Designing a minibinder against Cuniculiplasma FAD synthetase

A phenylalanine on a loop of the target, FAD synthetase from Cuniculiplasma, marked this binding site, with successive turns of a helix from the 64-residue minibinder lying against it. All structures and changes in binding described here were computed, not measured.

Target sequence: MTKVMATGVFDILHLGHINYLNQSKALGQDLVVVVATDLNAQKSGKKLVFSESARREMVSNLKMVDEAIVGNHGDIFKTVELLKPDIITLGFDQKFDEKQIEEECAKRNIKVRVVRCKKFDSTDPVGTRMIKRKIVEMEGIRA

Starting binder sequence: SRFNYTEEELRSFFSFAKAFLENFADIDEYSEENLRETFLEQAESLNITAEPGMFEDFLEFLKQ

Here is the predicted structure of the unmutated complex.
């Protein structure tokens, strides 16, 4: 049974998220999604709409998702060690290097293949920033 | 070498730490204190012992 691990913040869900998770599920039989912690957002000053527990629960209810967990704040490889996935998928815009992730996993005796998913283009908003901007415009809030 | 790591090892670590930060916000949105905290956390994750001066080199790396 091929286990796939996907990762992300997954704040306001949109079709980009759905497409990424569908691409991830297509690579295996068991899709586990790791949702980023709130602590990382606090360090960046970035304001998220939903708490990590809410984001995890919402993702866990998506049809293609078999399990969702909140990740490790400081060490992404602790989650990889716990789940021992066969495949890790990266979103098209995640900045990690595929080979570096594979090498770091190999140092920990974890054989994993890292796959970068393709970008999904849509006429609908496919990003949290785009969604927030549209809501601000619809409410007539202008700086 | 100023550190107990090769230039290649340090660039690899710096690139990873930068990527980790960029998954959440643009680099210029972080305070220096939060950059340092993340730098130390990611060093520990990659089993790298942070040495005096290494964070300052990381800050210069981030400007590139």
């Amino acid at each position: 049974m091929t286990k796939v691990m996907a990762t992300g913040v997954f704040d306001i869900l949109h079709l980009g998220h759905i497409n990424y998770l569908n691409q991830s599920k297509a690579l295996g039989q068991d899709l586990v999604v790791v949702v980023a912690t709130d602590l990382n957002a606090q360090k960046s000053g970035k304001k998220l709409v939903f708490s990590e527990s809410a984001r995890r629960e919402m993702v866990s209810n998506l049809k293609m998702v078999d399990e969702a967990i909140v990740g490790n704040h400081g060490d992404i490889f602790k989650t990889v060690e716990l789940l021992k996935p066969d495949i890790i998928t990266l979103g098209f815009d995640q900045k990690f290097d595929e080979k570096q992730i594979e090498e770091e996993c190999a140092k920990r005796n974890i054989k994993v293949r890292v796959v970068r998913c393709k970008k999904f283009d849509s006429t609908d908003p496919v990003g949290t920033r785009m969604i927030k901007r549209k809501i601000v415009e619809m409410e007539g809030i202008r700086a | 070498s100023r550190f107990n790591y090769t230039e290649e090892e340090l660039r690899s670590f710096f690139s990873f730490a930068k990527a980790f930060l960029e998954n959440f916000a643009d680099i210029d949105e972080y305070s220096e204190e939060n950059l340092r905290e993340t730098f130390l956390e990611q060093a520990e994750s990659l089993n790298i012992t942070a040495e005096p001066g290494m964070f300052e080199d990381f800050l210069e790396f981030l400007k590139q």

That phenylalanine, Phe96, met Phe16, Ala19, Phe20 and Asn23 of the binder's first helix, while binder Phe24 reached target Val9, Ala36 and Asn40. The binder's following loop and second helix ran past target Lys43, Asp75, Glu104 and Arg108. Each design was made by mutating the parent, meaning the best binder so far, and was compared with it.

Design 1. With Phe20Thr and Tyr30Gln, binding was predicted to be severely compromised. In the parent, Phe20 in helix 1 rested on target Ile76 and Phe96, and Tyr30 in the loop lay against target Lys43 and Ser44. The mutant could not be placed reliably. Replacing aromatic rings with smaller polar groups probably removed useful packing, though neither mutation could be singled out here.

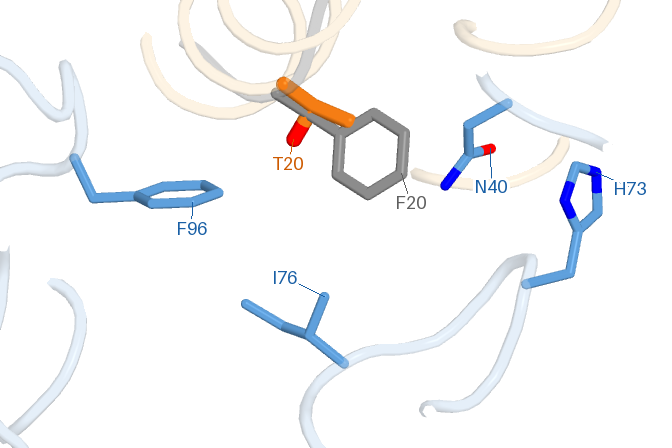
Phe20Thr laid onto the parent's pose, with the old side chain gray, the new one orange, and target Asn40, His73, Ile76 and Phe96 blue. Throughout, dashed lines are the polar contacts of just the one model drawn; a bond that most other predictions lack is treated as absent in the text.

Design 2. Predicted affinity for Glu41Arg with Ser45Gln was much lower. In helix 2, Glu41 had formed a salt bridge with target Lys43 and a hydrogen bond with His73, while Ser45 had hydrogen-bonded to target Asp75. No dependable binding mode emerged. Arginine may have repelled the lysine, or glutamine may have been too long for the serine's place.

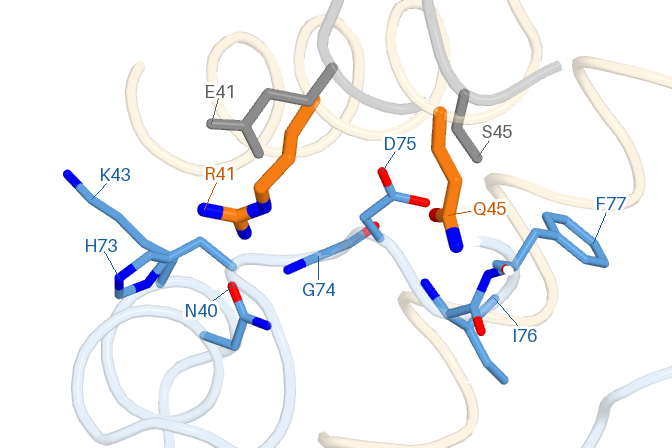
Ser45Gln and Glu41Arg near target Lys43, His73 and Asp75.

Design 3. Phe20His with Ser45Ala appeared to impair modelled binding. His20 kept contact with target Phe96 but not Ile76. Ala45 still lay against target Asp75 and kept its backbone hydrogen bond to Arg108, but had no hydroxyl to offer the aspartate. Binder Phe16 also lost target Ile76, and binder Asn23 shifted its packing from Phe96 to Lys95. Thinner hydrophobic packing was a plausible cause, but the mutations were not separated.

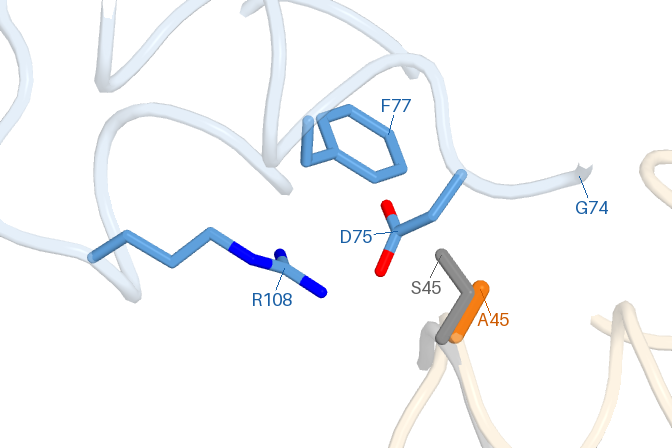
Ser45Ala beside target Gly74, Asp75, Phe77 and Arg108.

Design 4. Ser12Arg with Ser15Lys left the binder's predicted hold tighter than the parent's. In helix 1, Arg12 kept the backbone hydrogen bond to target Gln100 and exchanged the serine's side-chain bond for a salt bridge with Glu103. Ser15 had lacked a steady partner, whereas Lys15 paired with target Asp97. Long, positive side chains seemed to suit this acidic stretch, and both were carried forward.

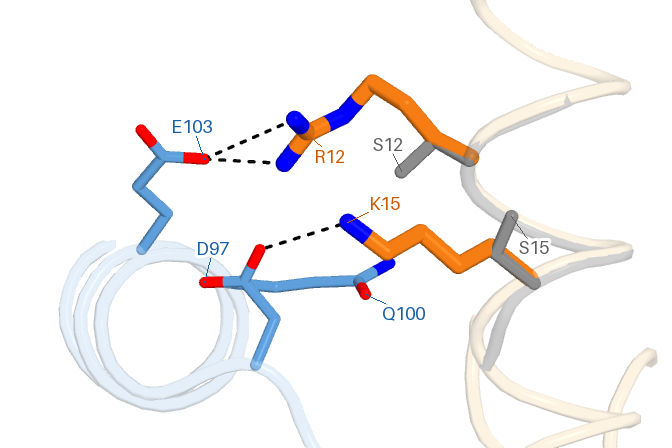
Ser12Arg and Ser15Lys with target Asp97, Gln100 and Glu103.

Design 5. The form carrying Lys15Arg, Asp26Tyr, Asn34Glu and Ser45Asn was predicted to perform far worse than the parent. Binder Lys15 and Asp26 had made salt bridges with target Asp97 and Arg129, while binder Asn34 had touched target Lys43 and binder Ser45 had bonded to Asp75. Losing the loop's charge at 26 or crowding position 45 might have mattered, but there was no trustworthy complex to inspect.

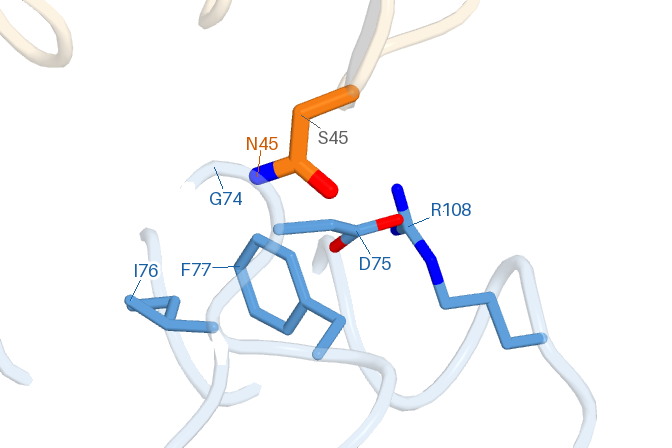
Ser45Asn laid onto the parent's pose near target Asp75, Phe77 and Arg108.

Design 6. With Asn23Asp, Phe24His, Glu41Tyr and Leu46Ala, binding was expected to suffer greatly. In the parent, Asn23 met target Phe96, Phe24 sat among target Val9, Ala36, Asn40 and Ala41, Glu41 paired with target Lys43, and Leu46 leaned on target Glu104. The mutant found no convincing position. Packing and charge had changed together in both helices, so the cause remained open.

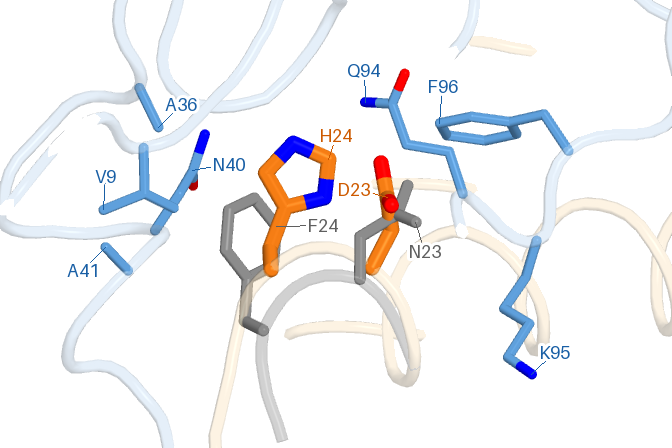
Phe24His and Asn23Asp laid onto the parent's pose near target Val9, Ala36, Lys95 and Phe96.

Design 7. Computed affinity for Phe24Asn with Leu46Ile fell sharply. Asn24 gave up the phenylalanine's packing around target Val9 and Ala36 and only grazed target Asn40, Ser44 and Lys46. Ile46 still contacted target Glu104. Elsewhere, binder Phe16 and Phe20 lost target Ile76, and binder Ser45 lost its hydrogen bond to Asp75. The likelier cause, though not isolated, was that a small amide could not cover a largely nonpolar patch.

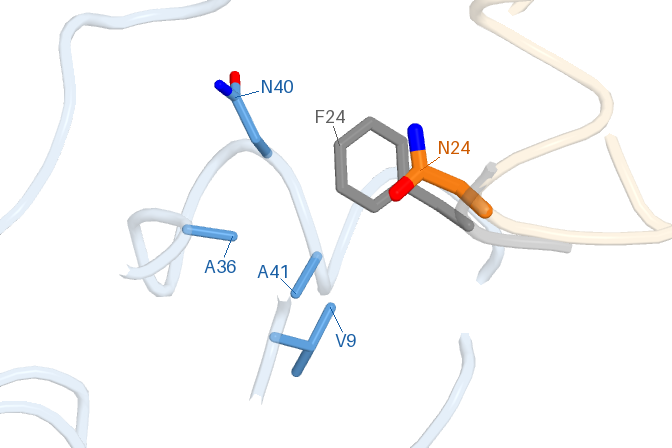
Phe24Asn with target Val9, Ala36, Asn40 and Ala41.

Design 8. Phe20Met with Ser45Asp appeared to impair predicted binding severely. The parent's Phe20 touched target Asn40, Ile76 and Phe96, and its Ser45 bonded to target Asp75. The mutant's placement was uncertain. Aspartate would have set one negative charge beside another, and flexible methionine may have been a poor substitute for a flat ring.

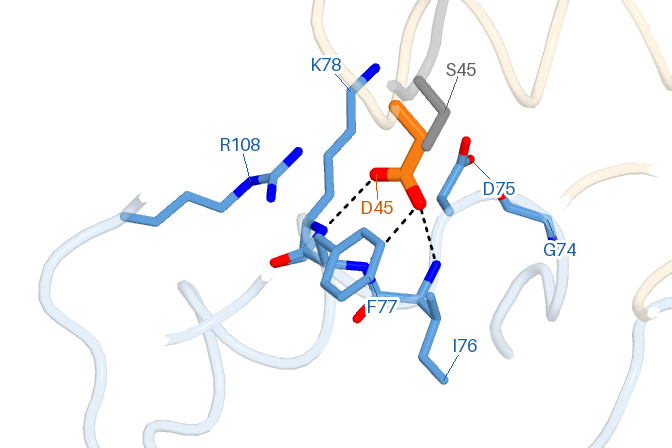
Ser45Asp near target Asp75, Lys78 and Arg108.

Design 9. Asn34Ala left the modelled hold on the target tighter. Asn34 in helix 2 had rested against target Lys43, which alanine merely brushed. The contacts did not explain the gain, although alanine's preference for helices may have steadied the binder. This design became the parent.

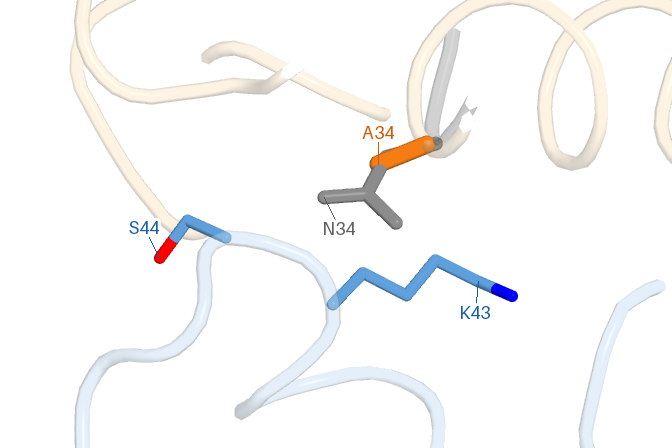
Asn34Ala beside target Lys43 and Ser44.

Design 10. The form carrying Glu29Asp, Ser45Ala, Leu46Tyr and Asn47Arg performed better than the parent in the prediction. Tyr46 kept the leucine's packing against target Glu104 and added hydrogen bonds to Gln100 and Glu104. Ala45 stayed against target Asp75 without the hydrogen bond. Arg47, replacing a loop residue with no steady partner, lay along target Arg108 despite their like charges, and Asp29 remained peripheral. Binder Phe16 gained target Ile101, while binder Phe20 traded Ile76 for Gly74 and binder Asn23 traded Phe96 for Gln94. Tyrosine's combination of ring and hydroxyl may have helped, but credit belonged to the set, and all four mutations were carried forward.

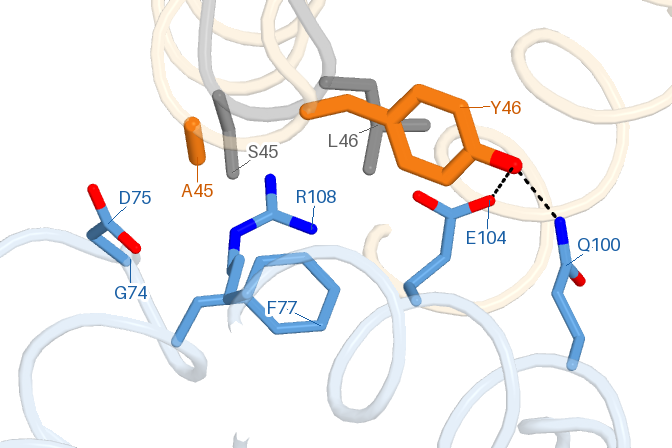
Ser45Ala and Leu46Tyr with target Asp75, Gln100, Glu104 and Arg108.

Design 11. With Phe16Leu, Asn23Leu, Phe24Ser and Arg47Tyr, binding was predicted to be badly compromised. The parent's Phe16 contacted target Ile76, Phe77, Phe96 and Ile101, its Asn23 bonded to the backbone of target Lys95, its Phe24 covered the patch around target Val9, and its Arg47 met target Arg108. No reliable complex was obtained. Smaller side chains at 16 and 24 probably cost packing, and leucine could not supply the amide's hydrogen bond.

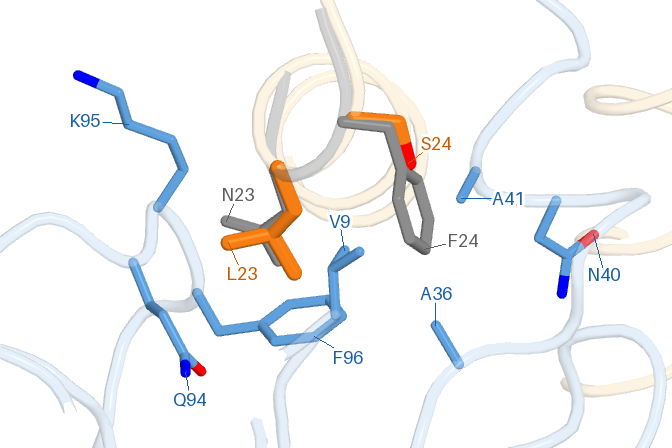
Phe24Ser and Asn23Leu laid onto the parent's pose near target Val9, Ala36, Gln94 and Lys95.

Design 12. Expected affinity for Ala25Tyr, Ala45Val, Tyr46Arg and Arg47Lys together was greatly reduced. In the parent, Ala25 skimmed target Ser44, Ala45 sat against target Asp75, Tyr46 bonded to target Gln100 and Glu104, and Arg47 lay on target Arg108. The mutant had no well-defined placement. Added bulk at 25 or 45 and loss of the ring at 46 were all possible causes.

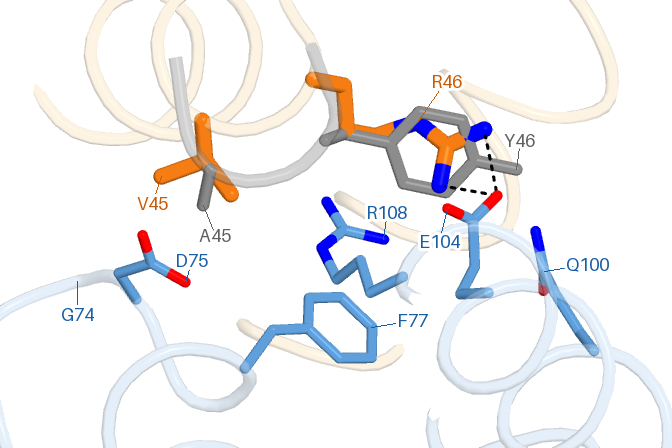
Tyr46Arg and Ala45Val near target Asp75, Gln100, Glu104 and Arg108.

Design 13. Phe16Met, Phe20Tyr, Ala34Leu and Glu37Lys together appeared to weaken computed binding greatly. Met16 touched target Phe96 and Gln100 but lost Ile76, Phe77 and Ile101. Tyr20 kept its predecessor's partners and added target Lys43, Leu34 settled against target Lys43 and Ser44, and Lys37 lost the glutamate's faint contact with that lysine. Binder Lys15 and Phe24 also lost some packing. The new contacts evidently did not compensate, perhaps because the hydrophobic cluster around position 16 mattered more.

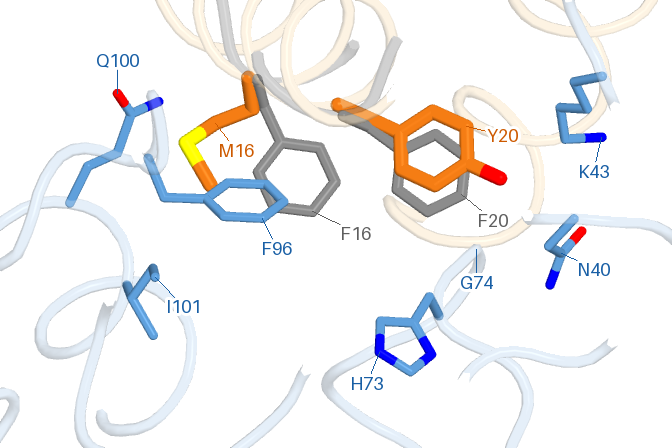
Phe16Met and Phe20Tyr with target Lys43, Gly74, Phe96, Gln100 and Ile101.

Design 14. Tyr30Leu with Arg47Gly left the predicted hold far looser than the parent's. Leu30 met target Lys43 and Ser44 as tyrosine had, whereas Gly47 scarcely reached target Arg108. Binder Ala25, Thr38 and Tyr46 even gained contacts, so the contacts explained the size of the drop poorly. The missing ring, the missing arginine or glycine's flexibility could each have contributed.

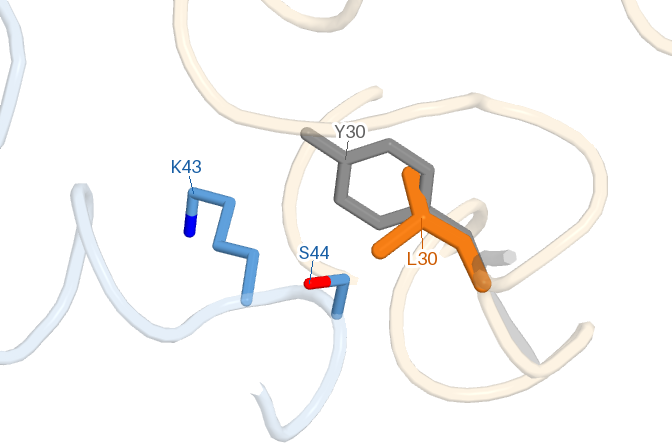
Tyr30Leu beside target Lys43 and Ser44.

Design 15. Against the target, the Tyr30Gln form was predicted to perform far worse than the parent. Gln30 kept target Ser44 but lost Lys43. Binder Phe24 also lost target Ala41, while binder Asn23 regained Phe96. This single mutation isolated position 30 and suggested that a broad ring suited the lysine's long hydrocarbon stem, a reading consistent with designs 1 and 14.

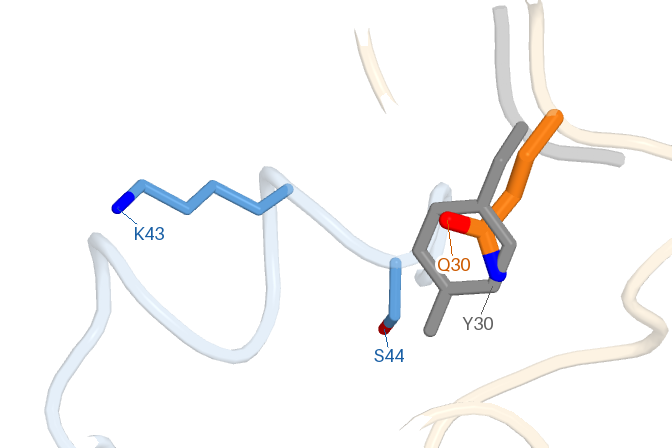
Tyr30Gln beside target Lys43 and Ser44.

Design 16. With Phe13Thr and Phe16Tyr, binding was expected to be heavily compromised. Phe13 had only grazed target Gln100, and threonine had no steady partner. Tyr16 kept target Ile76, Phe77 and Phe96 but lost Ile101, and binder Tyr46 lost its hydrogen bond to Glu104. A hydroxyl may have fitted poorly in the hydrophobic cluster, or Phe13 may have supported the binder's own fold.

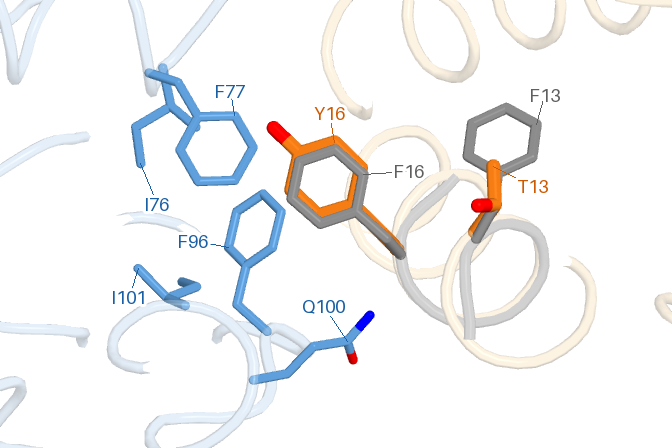
Phe16Tyr and Phe13Thr with target Ile76, Phe77, Phe96, Gln100 and Ile101.

The best binder overall was design 10, which was predicted to bind far better than the start and had a confidently modelled interface. It carried Ser12Arg, Ser15Lys, Glu29Asp, Asn34Ala, Ser45Ala, Leu46Tyr and Asn47Arg.

Final binder sequence: SRFNYTEEELRRFFKFAKAFLENFADIDDYSEEALRETFLEQAEAYRITAEPGMFEDFLEFLKQ

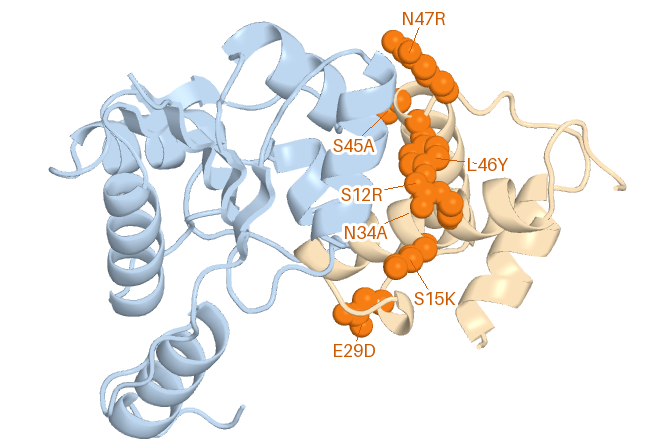
The whole final complex, with the target pale blue, the binder pale orange and the side chains that differ from the start as orange spheres.

The predictions favored a binder with an aromatic face: Phe16 and Phe20 around target Phe96, Phe24 on target Val9 and Ala36, and Tyr30 against target Lys43 and Ser44. Of these, only Tyr30 was tested alone. Polar contacts accompanied the rings, with binder Asn23 and Gln42 bonding to the target's backbone and binder Glu41 pairing with target Lys43.

The predicted gains came with long, positive side chains at binder positions 12 and 15, facing target Glu103 and Asp97, with alanine at 34, and with a set that included a small residue at 45, tyrosine at 46 and arginine at 47. Mostly on the evidence of combined mutations, the predictions disfavored making the four aromatic residues smaller or more polar, removing the negative charge at 41, and placing anything larger than serine or alanine at 45, beside target Asp75.